# Fitting an antibody Fv to HigA, swap by swap

Our target is the killer suppression protein HigA from an unclassified Mesorhizobium, possibly just one domain of it. The site we are looking at spans one face of a helix, neighbouring loops and stretches of strand.

Here is the target: MELAFNRIALRRLCESSIAMEDEFGLDVAKALMALLAELRAADCIDDLPDVDMTPTKGLGQSTSIQVTAGVFLKIQVNHTTPPMDASQAILWGKVSRIKIMDISDER

And here is our starting Fv: VH: QVQLVQSGAEVAKPGTSVKLSCKASGYTFDGASVQWVKQRPGQGLEWIGTIIPGLDIIGYAQKFQGKATLTADKSSKTVYMHLSSLASEDSAVYYCARSEHFYSRSIAYWGQGTSVTVSS VL: DIVMTQSHLSMSTSLGDPVSITCKASQDIFNFLAWYQQKPGQSPRRLIYSASKRAIGVPDRFTGSGAGTDFTFTISSVQAEDLAVYYCQQRFSSTSTFGGGTKLEIK

Structure prediction before any mutation:
Amino acid sequence: MELAFNRIALRRLCESSIAMEDEFGLDVAKALMALLAELRAADCIDDLPDVDMTPTKGLGQSTSIQVTAGVFLKIQVNHTTPPMDASQAILWGKVSRIKIMDISDER
Amino acid sequence: QVQLVQSGAEVAKPGTSVKLSCKASGYTFDGASVQWVKQRPGQGLEWIGTIIPGLDIIGYAQKFQGKATLTADKSSKTVYMHLSSLASEDSAVYYCARSEHFYSRSIAYWGQGTSVTVSS
Amino acid sequence: DIVMTQSHLSMSTSLGDPVSITCKASQDIFNFLAWYQQKPGQSPRRLIYSASKRAIGVPDRFTGSGAGTDFTFTISSVQAEDLAVYYCQQRFSSTSTFGGGTKLEIK
């Protein structure tokens, strides 16, 4: 999928293995790099089956993916018009653009 | 379909060690987290630790640090748990258990369990 | 470690009646809670994940609710095959923990 970032500092963090390791430690950095690689490789959000896309209150369509225990990658749909069926439910199999909103460390 | 096949029952003397195996069948070994769970007779489930073979990540419950050692052989799709310095409290059924992905929030698949009996 | 408390070691109910089993976390675990069923002589089986989501193949009579520290597992109409021990598990922290289990007995 196409990944965008909410801010430049977040993009730089996610594109540097050294920065991720310094910020979160080695094990979290490994898992975060693996998750980002899976997101980039996936054709659509449905290729990631254990992801709850229910919006987080106050952040539109944001959701949280657990990177490792206690560390979360927050994402949202990044389509100008989200793909929908006739009942206006989002077609997750056609969601191919996401925005990385934040990384929260709740350890 | 994912299946987890665990090694057979063990009877061991106090002070010895045992190595339990858990072989995955199916195509998704590297992306998974494998957990080990202890259950003593008539008691509840106790988390031992987790291994993510594809990421070389291993974590243990504090109680099992030094008691349990988790390893993996990716070529045979097998995870191992080594239990050292066996005592009567180590007599239990040990489950290996697997999530769909390393980021999954729950255990999706359970092995059949391996009984370990530490005889006096 | 996060302590998961199931306040009842056992509960008795009649066939067809509802039953609710509780689980309390010693700290906020958001919705990173799962429920498992273990029938006598069997391996555990996943019923509920993400506090409220039913696993594939789990009957509609099984539901989960709650977030934060207080969680409830409900069987809307107890069947004979529901005789089991029910466990909650948190996977929020790096050291996962189970509740002590609640045995469901049928009068």

HC and LC mark the antibody's heavy and light chains, each numbered sequentially; residues with neither label are the target's. Every structure you will meet is a prediction, and every effect on binding is computed from those structures, not measured. We compare each design with the parent, the best one so far.

## HC H101S

Our first swap, HC H101S, is expected to enhance affinity. In CDR-H3, the histidine rests against the target's P49, which serine only grazes. But the neighbours adjust: HC E100 now meets P49, HC Y103 reaches E38, and HC S104 hydrogen-bonds to the backbone of D50. Some contacts go, including the bond from HC R105 to the S64 backbone. Perhaps the smaller residue lets the loop settle better. This becomes the parent.

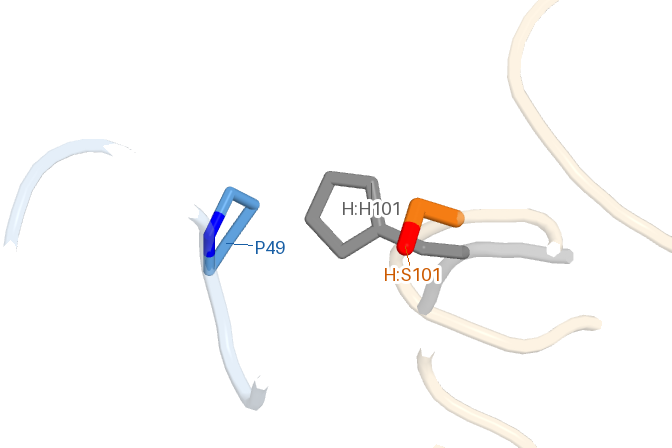
HC H101S beside P49, with the old side chain in gray, the new one in orange and the target in blue. These views use one predicted model apiece and draw its polar contacts as dashes; the description keeps to bonds found in a majority of the models.

## LC F30R

LC F30R is expected to hurt badly. This CDR-L1 phenylalanine has no consistent contact with the target, yet with arginine there, the complex cannot be placed reliably. The contacts offer no explanation, and we keep the parent.

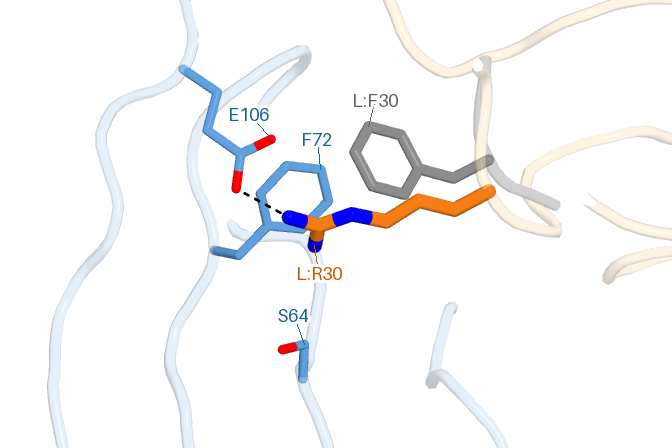
LC F30R with target residues S64, F72 and E106.

## HC L55E

With HC L55E, we expect a large drop in affinity. The CDR-H2 leucine lies against A31 and A34 on the helix, while its backbone hydrogen-bonds to K30. Glutamate leaves no dependable binding mode, plausibly because two alanines offer nothing to compensate a buried charge.

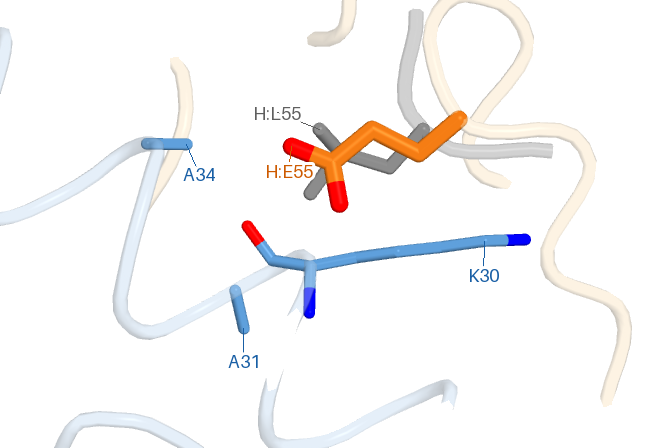
HC L55E overlaid on the parent's pose, near K30, A31 and A34.

## HC Y103K/S104P and LC F32T

Together, HC Y103K/S104P and LC F32T are expected to reduce affinity sharply. In the parent, HC Y103 nestles among L35, E38, L48 and V51, HC S104 bonds to the D50 backbone, and LC F32 covers D52, T54, Q66 and F72. The variant has no convincing pose. It removes two aromatic rings and constrains the loop with proline, so we cannot single out a cause.

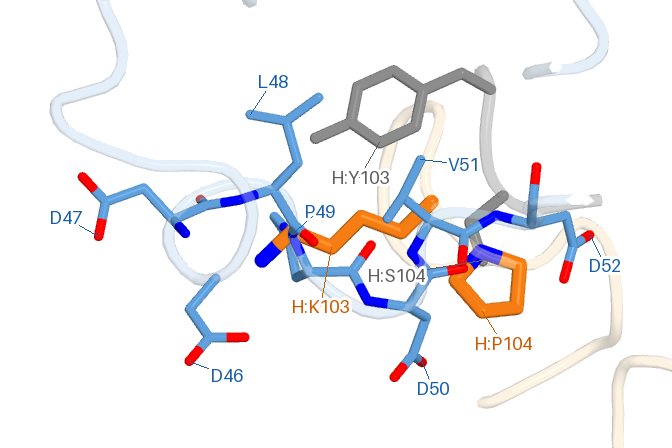
HC Y103K/S104P overlaid on the parent's pose, beside target residues D46 through D52.

## LC F32L

What about LC F32L by itself? It is expected to hurt considerably. Leucine is still hydrophobic, but it lacks the flat ring that spreads across D52, T54, Q66 and F72, and the docking becomes uncertain. In this parent, that lost coverage may matter.

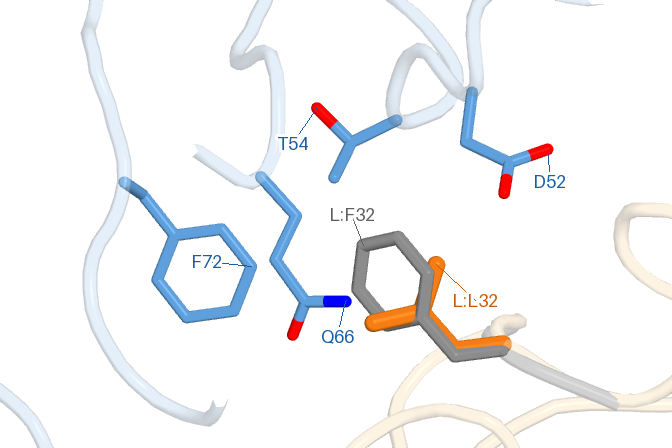
LC F32L overlaid on the parent's pose, with D52, T54, Q66 and F72.

## LC R91P

Predicted affinity falls steeply with LC R91P. This CDR-L3 arginine hydrogen-bonds to Q66 through its backbone. Proline restricts backbone shape and has no amide hydrogen, so it may disturb that arrangement; no trustworthy complex emerges.

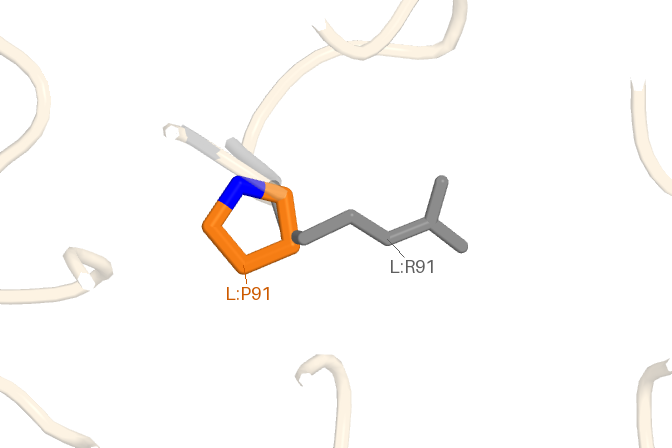
LC R91P overlaid on the parent's pose, with no target residue close enough to draw.

## LC S94L

LC S94L, also in CDR-L3, is expected to hurt a great deal. The serine merely brushes A69, yet leucine leaves the pose unresolved. So faint a contact does not account for the result.

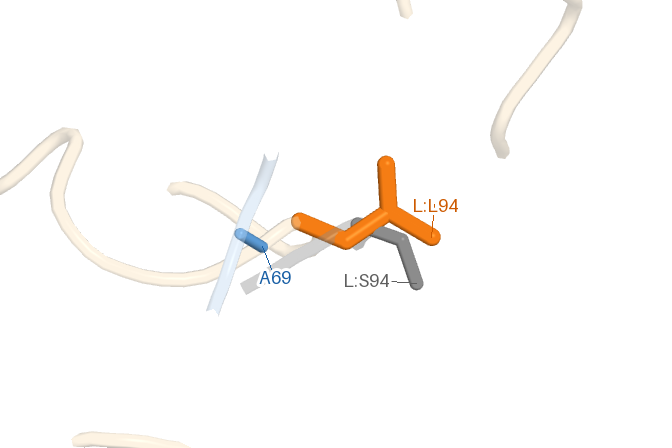
LC S94L near the target's A69.

## HC F102Y and LC Y49H/F92T

We expect HC F102Y with LC Y49H/F92T to reduce affinity substantially. Before the swaps, HC F102 sits on A31, A34 and L35, and the framework residue LC Y49 leans on D50. LC F92 touches F72 and forms a backbone-to-backbone hydrogen bond with G70. Afterwards there is no reliable pose, and any of the three could be responsible.

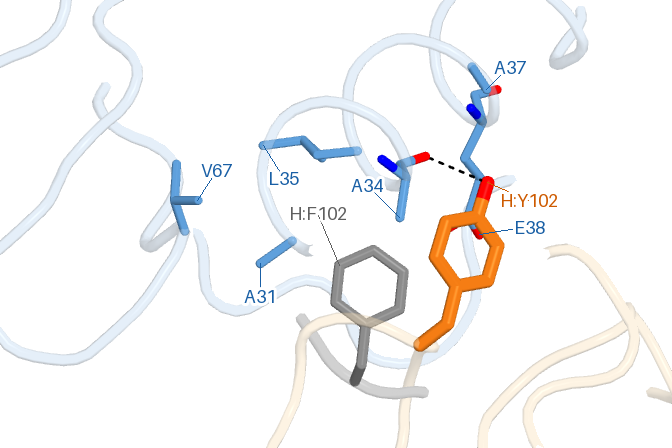
HC F102Y among A31, A34, L35, A37, E38 and V67.

## LC F30R/F32L/S93G

LC F30R/F32L/S93G is expected to enhance affinity greatly. Where the phenylalanine had no lasting contact, LC R30 lies along T54 and F72 and forms a salt bridge with E106. LC L32 keeps D52, Q66 and F72 but gives up T54, which now hydrogen-bonds to LC N31. LC G93, like the serine, hardly reaches A69.

Remember that LC F30R and LC F32L are each expected to hurt badly alone. Perhaps leucine makes room for the arginine, or glycine relaxes CDR-L3, but we cannot divide the credit. All three swaps enter the new parent.

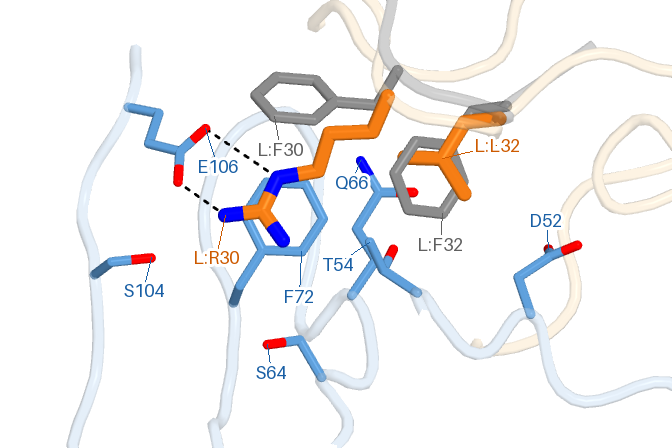
LC F30R/F32L with nearby target residues, including D52, T54, Q66, F72 and E106.

## LC R30I

Next comes LC R30I, expected to reduce affinity severely. Arginine offers a long stem to T54 and F72 and a positive tip to E106. Isoleucine has neither the reach nor the charge, and the model finds no secure pose. That suggests the arginine matters in its present surroundings.

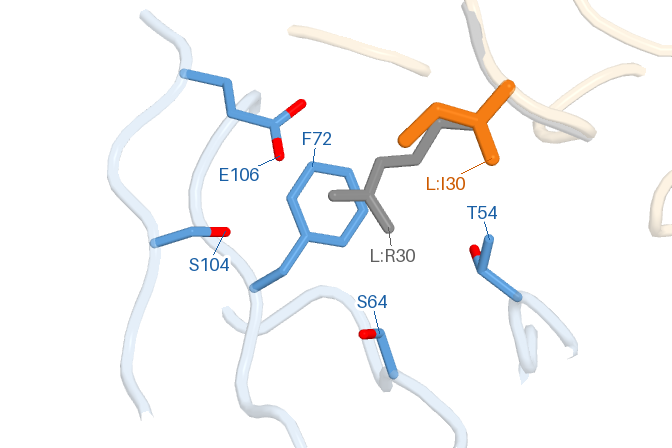
LC R30I overlaid on the parent's pose, near T54, F72 and E106.

## HC Y103M/S104A and LC L32I

HC Y103M/S104A with LC L32I is expected to hurt markedly. These look like mild swaps. Yet they remove the ring among L35, E38, L48 and V51, take away the hydroxyl beside D50, and move a side-chain branch next to D52, Q66 and F72. The binding mode becomes unclear, and we cannot say which change is to blame.

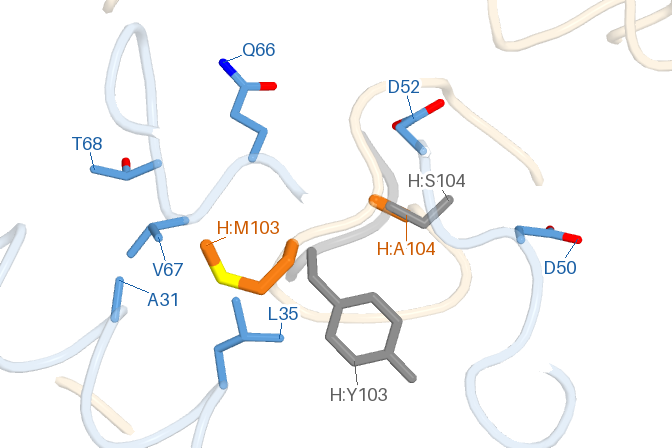
HC Y103M/S104A overlaid on the parent's pose, with target residues including L35, D50 and D52.

## HC F102Y and LC R91Y/F92L

For HC F102Y with LC R91Y/F92L, we expect much lower affinity. Here we do have a pose to read. HC Y102 keeps its helix packing and adds hydrogen bonding to the backbone of A31 and L35. LC Y91 retains the backbone bond to Q66.

But LC L92 keeps only the F72 contact, losing the phenylalanine's backbone bonds to Q66 and G70. HC Y103 also leaves E38 and L48, while picking up I65. The losses may outweigh the gains, though no swap is isolated.

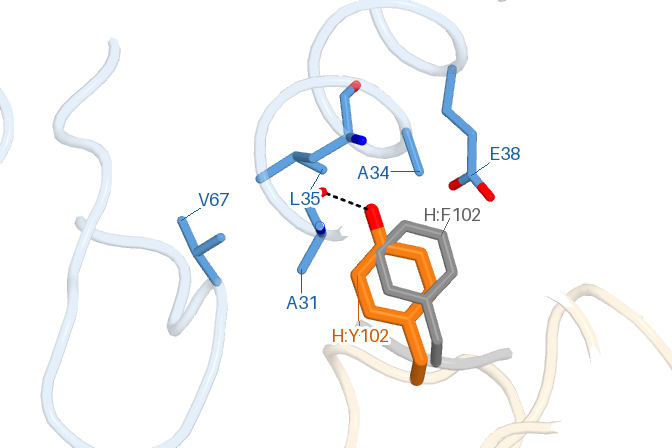
HC F102Y against A31, A34, L35, E38 and V67.

## LC R91Q

LC R91Q is expected to help. Glutamine keeps the backbone bond to Q66, so the visible changes lie elsewhere. HC F102 gains E38, HC R105 moves from T68 to A69, and LC F92 loses its own bond to Q66. A shorter, neutral side chain may let the loops sit together more comfortably, but the contacts do not settle that. We carry it forward.

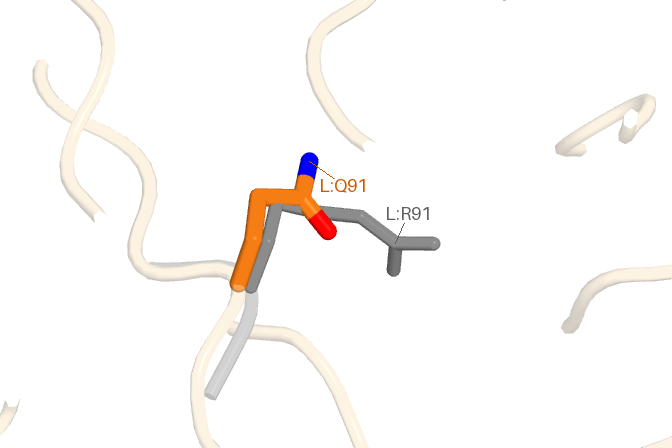
LC R91Q, with no target residue near enough to be shown.

## HC R105N/A108K and LC L32A

A large loss of affinity is expected from HC R105N/A108K with LC L32A. In the parent, HC R105 touches A69 and bonds through its backbone to D52, HC A108 skims D50, and LC L32 contacts D52 and F72. The variant cannot be docked with confidence. Shortening two contacting side chains may leave gaps, although the added lysine could also contribute.

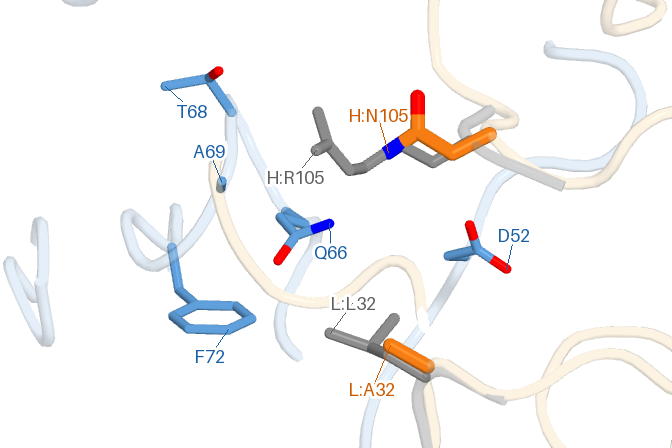
HC R105N and LC L32A overlaid on the parent's pose, with D52, Q66, T68, A69 and F72.

## HC F102E

HC F102E is expected to hurt heavily. The phenylalanine lies on A34, L35 and E38, and with glutamate no credible pose remains. The likely reason is that we have exchanged hydrophobic packing for a negative charge beside the already negative E38.

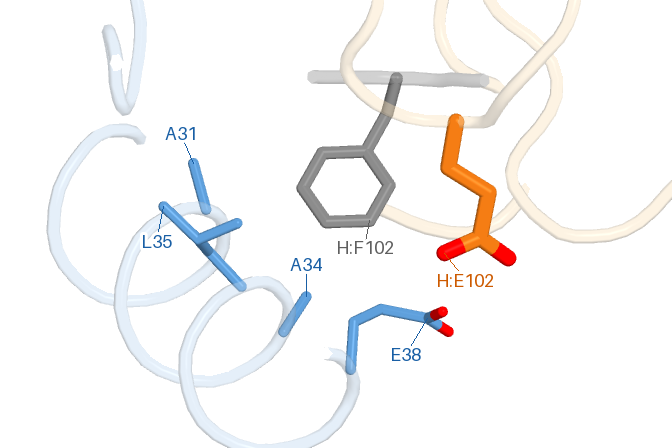
HC F102E overlaid on the parent's pose, facing A31, A34, L35 and E38.

## What HigA wants from a binder

Our best design carries HC H101S and LC F30R/F32L/R91Q/S93G. Its interface is confidently modelled, and it is expected to bind far better than the starting Fv.

Here is its sequence: VH: QVQLVQSGAEVAKPGTSVKLSCKASGYTFDGASVQWVKQRPGQGLEWIGTIIPGLDIIGYAQKFQGKATLTADKSSKTVYMHLSSLASEDSAVYYCARSESFYSRSIAYWGQGTSVTVSS VL: DIVMTQSHLSMSTSLGDPVSITCKASQDIRNLLAWYQQKPGQSPRRLIYSASKRAIGVPDRFTGSGAGTDFTFTISSVQAEDLAVYYCQQQFGSTSTFGGGTKLEIK

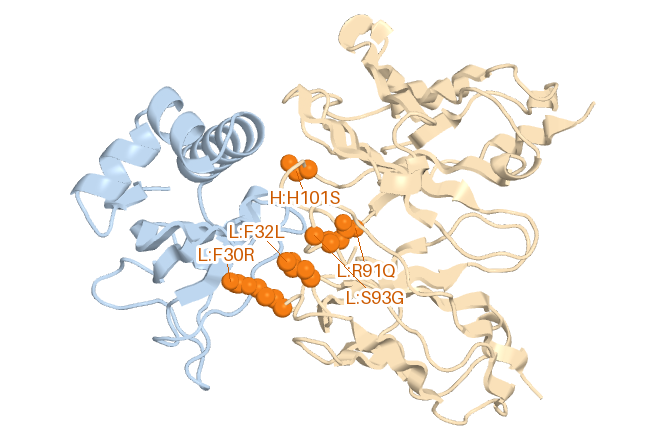
The final complex, with the target in pale blue, the binder in pale orange and the changed side chains as orange spheres.

So what do the predictions favor? Against the helix, they favor hydrophobic side chains: HC L55 on A31 and A34, and HC F102 on A34, L35 and E38. Avoid glutamate at either position. HC Y103 bridges L35, L48 and V51, and its ring seems worth keeping, though it changes only alongside other swaps.

Along the acidic loop, the models favor a small residue at HC 101 and polar partners nearby. HC S104 bonds to the D50 backbone, LC R46 forms a salt bridge with D50, and LC S50 bonds to D52.

Around F72, they favor LC R30 reaching to E106, with LC L32 and LC G93 taken as a set, and LC N31 bonding to T54. Keep LC F92 against F72, and preserve the backbone bonds from CDR-L3 to Q66 and G70. Glutamine is favored at LC 91; avoid proline there, and leucine at LC 94. Finally, judge each swap with its neighbours, because one that is expected to hurt alone can belong to a combination expected to help.